Biochemist: An arginine sits in a loop right beside a pair of aspartates, on the edge of a hydrophobic patch. That is our site on the SUKH-4 family immunity protein from Streptomyces hokutonensis, and the binder is a nanobody, numbered sequentially.

The target: MEGFLTTLRYHYAEEYVSVVGDQSAREYLVNRGIPETEGFFAGGVSGDQEKVTTSLGLSLLYIGRADDPRGFFAIGCENGEVYYVMPHATFLANSSPRQFAESLEMYVSVTSDRSIVDDPEAVEGALRSALIGIDPPAIEDSGSLWNDVLSDVMIGIYGDDEEDD

The starting nanobody: QVQLVESGGGLVQAGGSLRLSCAASGSTSDIYLIGWYRQAPGKQREVVATSDGWGITNYADSVKGRFTISRDNDKNTVDLQMNNLKPEDTADYYCRAEKALGFFRSRDYWGQGTQVTVSS

Folding the sequences together gives this model.
């Protein structure tokens, strides 16, 4: 099993991501890594570089998951895009690992901003505005992953424990 | 909305078998976890068996080897085959489904339950 936790980011081994054809995606996954984000993304590998081929012919490499059994995050081997994969559907998350990492960073930033955190509409608006700047395709399709996240944020569900109640 | 209807409960002698069935209807495409729970008199409700959308099953230790959960996605049913039943399996059995409503948000749906009584 390749990869390990550093301070806040999960890095992938070159041999693990070698099946990803997009060079900039491979370099980002190896050198920069993806932020570990509680409740949203925990980096990891499928032990044998296991690829999942969707019914639409996408060849995907596992890169992590959230806390529950709903689905997992994967990189498109041909295009370097980040997807969220469920048994019955595959959703675009971001156009690249860099944009995914930046989106996760912005998600944490706006959901922990004490000046707006008690106003879900303000948090949703800030996150939506940031995502437009980072990766417009990630929110253009109403069925994308980040639109599901924005819908939850609009009603005050920010993906971690409900402990502040 | 999702509606869950259980069937198959009843009275059975210890050592016997029963098959419970849960039929799901409504908007079922985003159900990612479904299973059986039970509540015996005077006890807290507990998980018996679950099946996720990937086909992975989990069982309470007390029923492993005796109970088998099976899921038929074409019929939107989940069954619990209960073998070698014991008096301590006497309980109300409930079907539960977890449906995704967003990335973080989910909603639980419960059936009304079916009674299983295991006599000595």
């Amino acid at each position: 099993m390749e990869g390990f936790l550093t301070t806040l980011r999960y890095h992938y081994a070159e041999e693990y991501v070698s099946v990803v054809g997009d060079q900039s995606a491979r370099e980002y996954l190896v050198n920069r890594g993806i932020p570990e984000t509680e409740g949203f993304f925990a980096g990891g590998v499928s032990g044998d570089q296991e690829k999942v081929t969707t019914s639409l012919g996408l060849s995907l490499l596992y890169i992590g998951r959230a806390d529950d059994p709903r689905g997992f995050f994967a990189i498109g081997c041909e295009n370097g895009e980040v997807y969220y994969v469920m048994p019955h559907a595959t959703f675009l998350a971001n156009s690249s690992p860099r944009q995914f990492a930046e989106s996760l960073e912005m998600y944490v930033s706006v959901t922990s901003d004490r000046s707006i955190v008690d106003d879900p509409e303000a948090v949703e608006g800030a996150l939506r505005s940031a995502l437009i700047g980072i990766d417009p395709p990630a929110i253009e399709d109403s069925g994308s992953l980040w639109n599901d996240v924005l819908s939850d944020v609009m009603i005050g569900i920010y993906g971690d424990d409900e402990e502040d109640d | 909305q999702v509606q869950l209807v259980e069937s198959g409960g009843g009275l059975v002698q210890a050592g016997g078998s029963l098959r419970l069935s849960c039929a799901a209807s409504g908007s079922t495409s985003d159900i990612y976890l479904i299973g059986w729970y039970r509540q015996a008199p005077g006890k807290q409700r507990e998980v018996v068996a679950t099946s996720d959308g990937w086909g992975i099953t989990n069982y309470a230790d007390s029923v492993k080897g005796r109970f088998t959960i099976s899921r038929d996605n074409d019929k939107n049913t989940v069954d619990l085959q209960m073998n070698n039943l014991k008096p301590e399996d006497t309980a109300d059995y409930y079907c539960r489904a977890e449906k995704a409503l967003g990335f973080f948000r989910s909603r639980d749906y419960w059936g009304q339950g079916t009674q299983v009584t295991v006599s000595s």

How do they meet?

Structural biologist: Every structure and outcome here is a computer prediction of binding, based on how a model scores the interface, and none is measured. The arginine is the target's Arg70. In the nanobody's CDR3, Phe103 lies against target Phe40, Phe73, Tyr84, Leu145 and Val149, Phe104 against Phe40 and Tyr107, and Arg105 forms a salt bridge with Asp152. Trp54 in CDR2 covers target Phe72, Val85, Met86 and Pro87.

Biochemist: What happens with F103L and F104G?

Structural biologist: That mutant is far inferior by the score, and the model cannot place it reliably. Leucine is smaller than phenylalanine and glycine has no side chain, so much of the hydrophobic packing probably disappears.

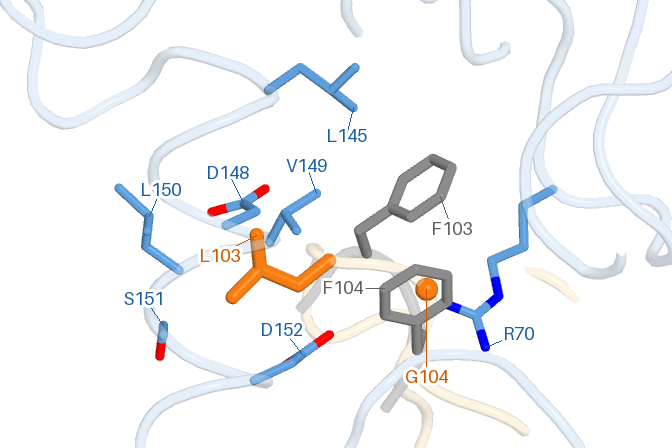
F103L and F104G laid onto the earlier pose near target Arg70, Leu145 and Asp152, with old side chains gray, new ones orange and target residues blue. The close-ups each come from a single predicted structure, whose polar contacts are dashed; the text goes by what most predictions agree on, which may be fewer bonds.

Biochemist: And G102N with F103R?

Structural biologist: It comes out far behind in the prediction, with no dependable pose. The backbone of the nanobody's Gly102 hydrogen-bonds to target Arg70, and asparagine may restrict that loop. Arginine at 103 would bring a charge into largely greasy surroundings.

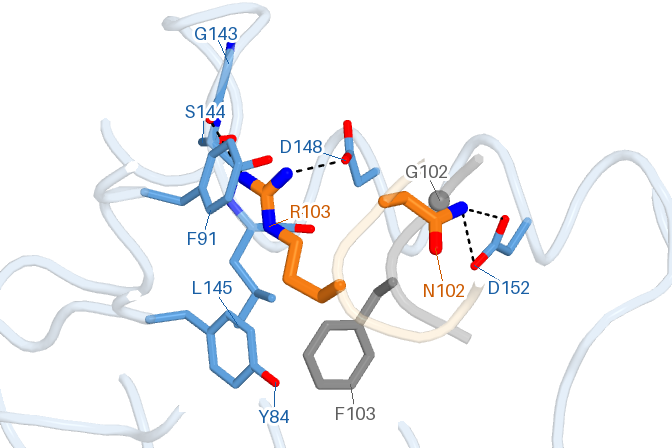
G102N and F103R near target Tyr84, Leu145 and Asp148.

Biochemist: In CDR2, what about D52A and W54V?

Structural biologist: By the score it is much inferior, and its placement is uncertain. Asp52 only grazes target Pro69, whereas Trp54 hydrogen-bonds to that residue's backbone and spreads over the neighbouring strand. Losing the large ring is the likelier cause, though the mutations are not separated.

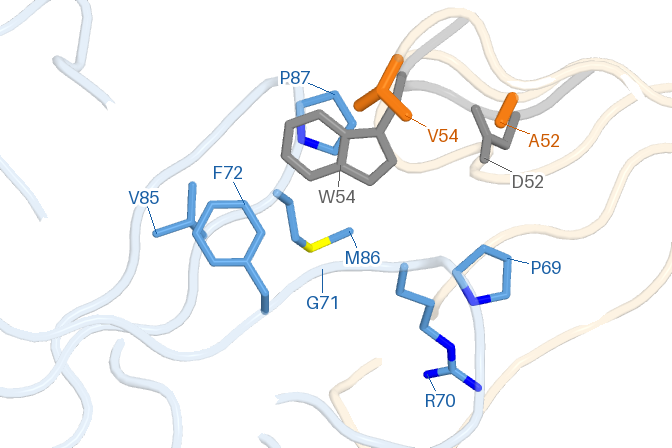
D52A and W54V laid onto the earlier pose near target Pro69, Phe72 and Met86.

Biochemist: How do D30T and Y32I fare in CDR1?

Structural biologist: They come out ahead in the prediction and give the new running best. Asp30 has no lasting contact, but threonine there rests on target Met86. Ile32 keeps the tyrosine's contact with Arg70 and lets go of Pro69, while the nanobody's Arg105 loses its backbone hydrogen bond to Asp152. Replacing a charge near the methionine may help, but either mutation could be responsible.

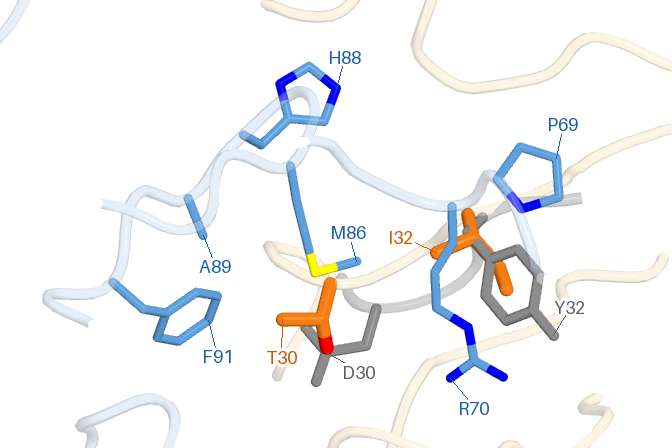
D30T and Y32I with target Pro69, Arg70 and Met86.

Biochemist: From there, G53R and R105F?

Structural biologist: The mutant falls far behind, and no convincing pose emerges. Phenylalanine cannot reproduce Arg105's salt bridge to target Asp152 or its hydrogen bond to Ser151. Gly53, in CDR2, just brushes target Pro87, and there may be little room for arginine.

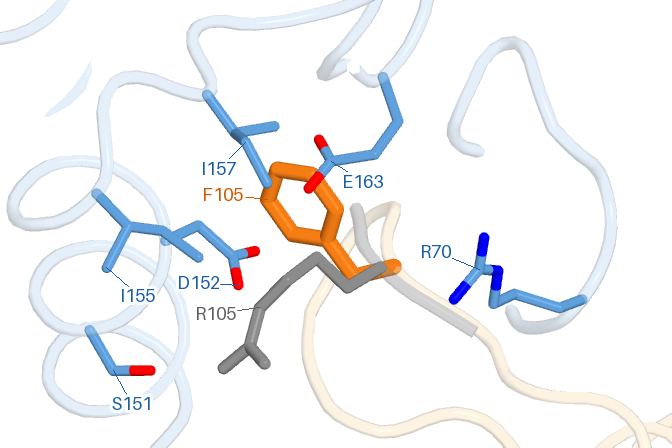
R105F laid onto the earlier pose near target Ser151, Asp152 and Ile155.

Biochemist: What of T30I and F104Y?

Structural biologist: That pair is inferior by a wide margin and leaves the binding mode unresolved. Phe104 fits among target Phe40, Tyr107 and Ile157, where an added hydroxyl might not be accommodated. Isoleucine would seem a reasonable neighbour for Met86, but its effect is unknown.

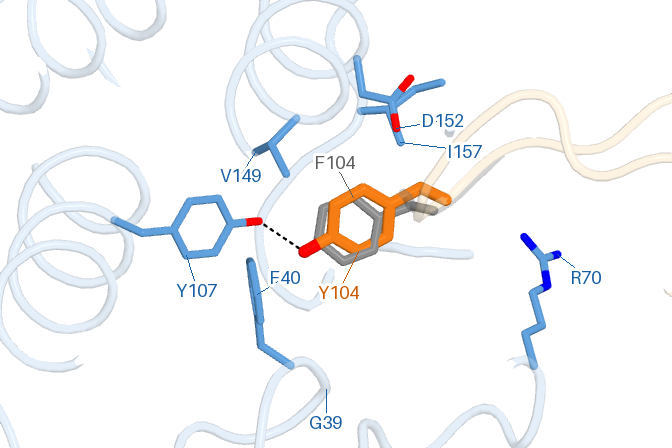
F104Y among target Phe40, Tyr107 and Ile157.

Biochemist: And I32V with G53L?

Structural biologist: It comes out far behind, again without a trustworthy pose. Valine shortens the side chain touching target Arg70, and leucine adds bulk beside the nanobody's Trp54. Crowding is plausible, but the contacts do not settle it.

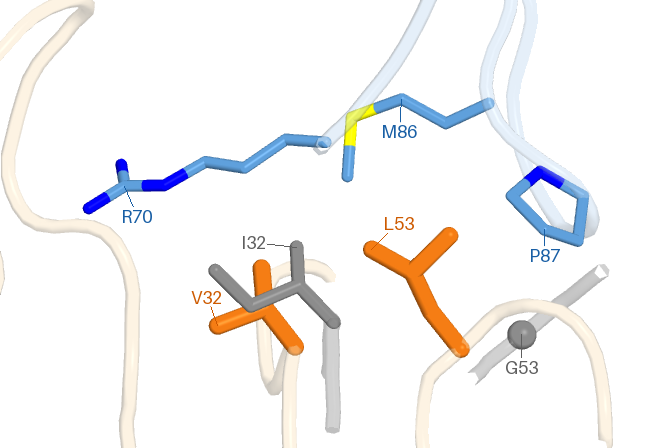
I32V and G53L near target Arg70, Met86 and Pro87.

Biochemist: How about F103Y and S106R?

Structural biologist: This mutant is superior by the score and becomes the running best. Tyr103 keeps the ring's packing and adds hydrogen bonds to the backbone of target Phe40 and Asp67. Ser106 hardly reaches Arg70, whereas Arg106 forms a salt bridge with Asp68, although close to Arg70's like charge. The nanobody shifts: Ile32 picks up Met86 and Pro87, Thr30 moves from Met86 to His88, and Phe104 and Arg105 lose backbone hydrogen bonds to Arg70. The new polar pairings probably outweigh those losses.

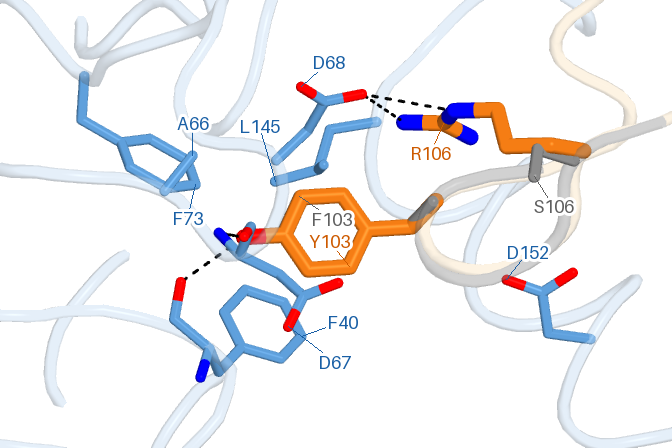
F103Y and S106R with target Phe40, Asp67 and Asp68.

Biochemist: What do G53W and R106L do?

Structural biologist: They put the design far behind in the prediction. Trp53 does reach target Met86, Pro87 and His88, but the pose moves and the nanobody's Thr30 and Ile32 lose those same residues. Leu106 leans on Arg70 and gives up the Asp68 salt bridge. The new packing seems merely to displace existing contacts.

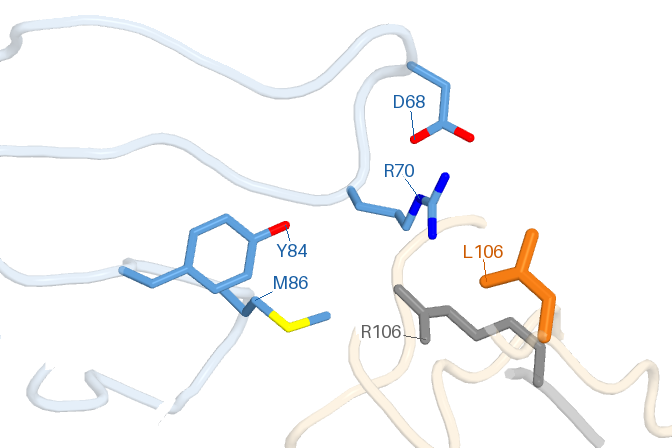
R106L near target Asp68 and Arg70.

Biochemist: And L33E with R105N?

Structural biologist: That comes out ahead and takes over as the running best. In CDR1, Leu33 scarcely meets target Arg70, while Glu33 forms a salt bridge with it. Asn105 retains only the contact with Ile157, dropping the Asp152 salt bridge and the Ser151 hydrogen bonds. The nanobody's Glu98 also ends up near the like-charged Asp68. Pairing with Arg70 may compensate, and the arginine at 105 is evidently dispensable here.

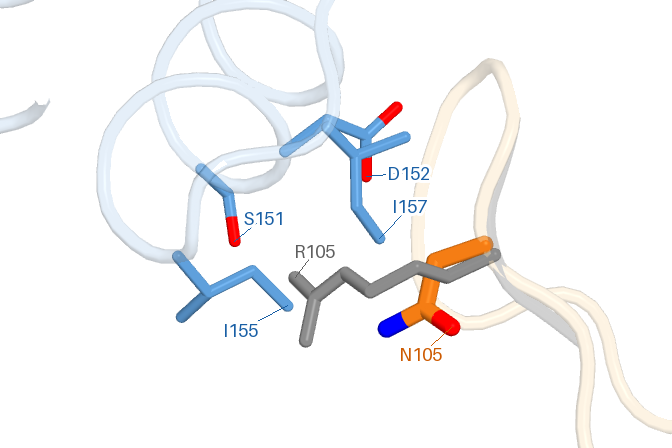
R105N with target Ser151, Asp152 and Ile157.

Biochemist: What about G53R and Y103R?

Structural biologist: The score makes it far inferior, with no reliable placement. Arginine removes the ring that both fills the hydrophobic patch and presents a hydroxyl to the target backbone. Bulk at 53 could add to the cost.

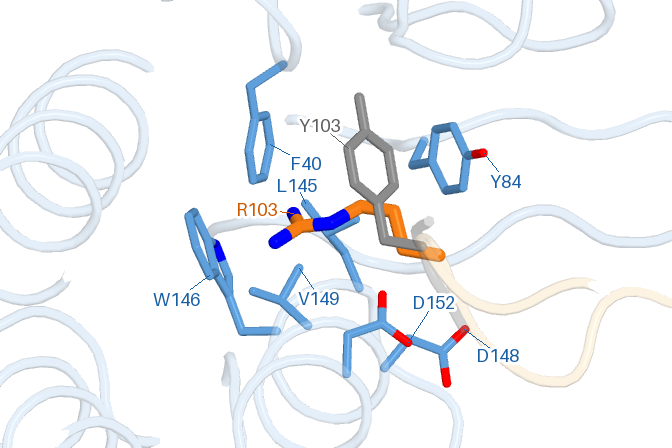
Y103R laid onto the earlier pose near target Phe40, Tyr84 and Leu145.

Biochemist: And W54I with Y103R?

Structural biologist: It also lands far behind, its pose undetermined. Two aromatic anchors go at once, and isoleucine cannot supply the hydrogen bond that Trp54 now makes to the backbone of target Arg70.

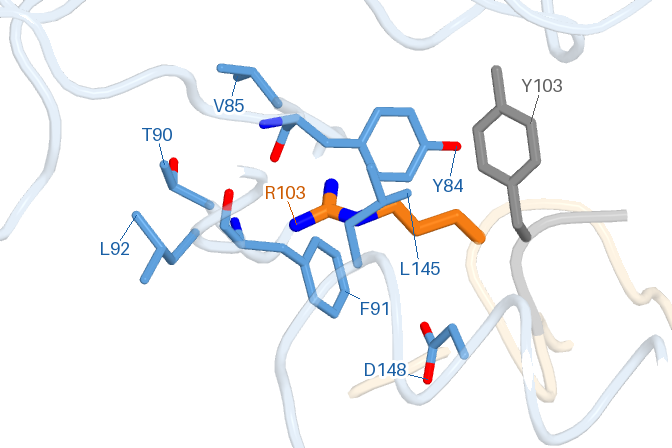
Y103R laid onto the earlier pose near target Tyr84, Leu145 and Asp148.

Biochemist: How does G102N do with F104R?

Structural biologist: It is greatly inferior by the score, and the model finds no settled pose. Gly102 now only skims target Asp148 and Asp152, but its flexibility may matter. Phe104 packs against Phe40, Tyr107, Ile157 and Tyr158, which presumably suit a ring better than a charge, despite the nearby aspartates.

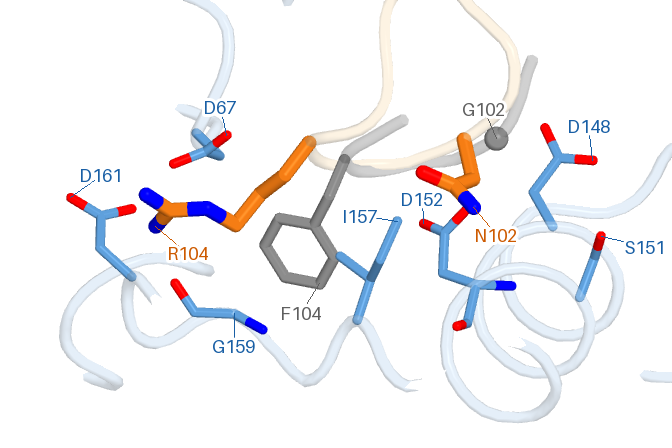
G102N and F104R laid onto the earlier pose near target Asp67, Asp152 and Ile157.

Biochemist: What about Y103F and R106S, restoring the original residues?

Structural biologist: That comes out far behind in the prediction. Phe103 still packs, and CDR3 regains backbone hydrogen bonds to target Arg70, but the hydroxyl's hydrogen bonds and the Asp68 salt bridge vanish. The nanobody's Glu33 also loses Arg70, suggesting that its salt bridge depends on the arrangement Tyr103 and Arg106 set up.

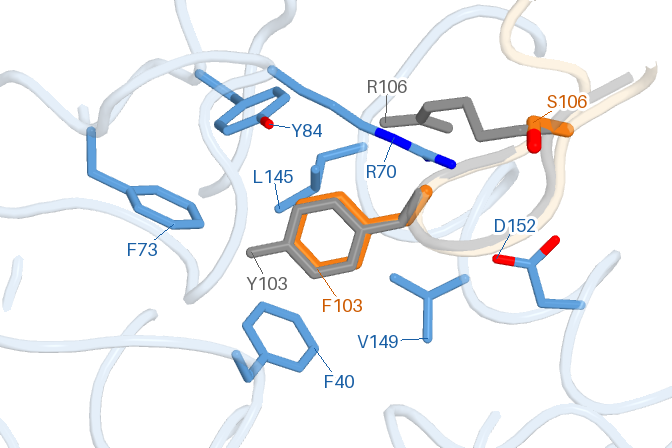
Y103F and R106S with target Phe40, Arg70 and Phe73.

Biochemist: And S29Y with Y103M?

Structural biologist: This mutant is inferior by the score. CDR1 position 29 makes only glancing contact with target His88, as serine or tyrosine. Met103 keeps much of the hydrophobic packing but loses Phe73 and the hydrogen bonds to Phe40 and Asp67, while the nanobody's Phe104 slips off Tyr107 and Tyr158. Methionine looks like only a partial substitute.

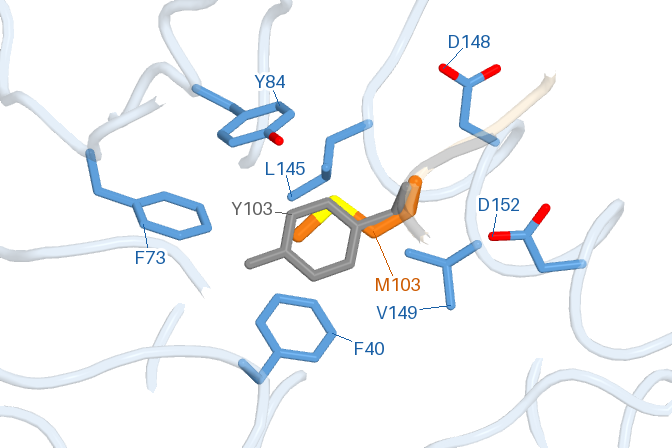
Y103M among target Phe40, Phe73 and Leu145.

Biochemist: Which design is best overall?

Structural biologist: The one carrying D30T, Y32I, L33E, F103Y, R105N and S106R. It is far ahead of the start in the prediction, with a confidently modelled interface.

Its sequence: QVQLVESGGGLVQAGGSLRLSCAASGSTSTIIEIGWYRQAPGKQREVVATSDGWGITNYADSVKGRFTISRDNDKNTVDLQMNNLKPEDTADYYCRAEKALGYFNRRDYWGQGTQVTVSS

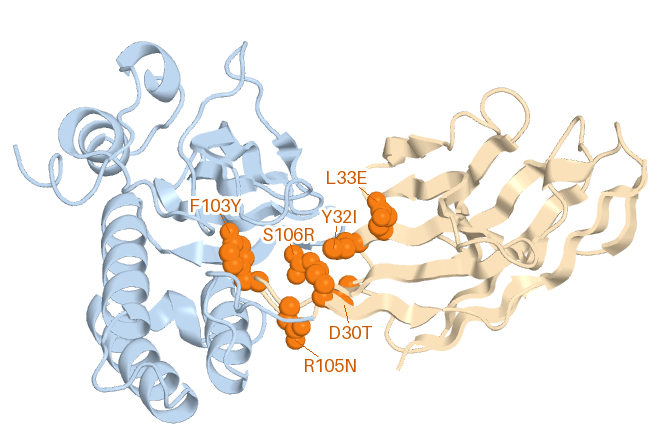
The final complex, with the target pale blue, the nanobody pale orange and side chains that differ from the start as orange spheres.

Biochemist: So what does this target want from a binder?

Structural biologist: The predictions favor three aromatic anchors on the nanobody: Tyr103 in the hydrophobic patch with its hydroxyl reaching the target backbone, Phe104 against Phe40 and Tyr107, and Trp54 over Phe72 and Met86. Around them they favor matched charges, with Glu33 and Glu98 meeting target Arg70 and Arg106 meeting Asp68, plus Ile32 against Arg70 and Met86. Position 105 can be a small, neutral polar residue. Because the mutations come in pairs, individual contributions remain inferences, but the pattern argues against shrinking or charging the anchors, adding a hydroxyl at 104, or replacing the glycines at 53 and 102 with larger residues.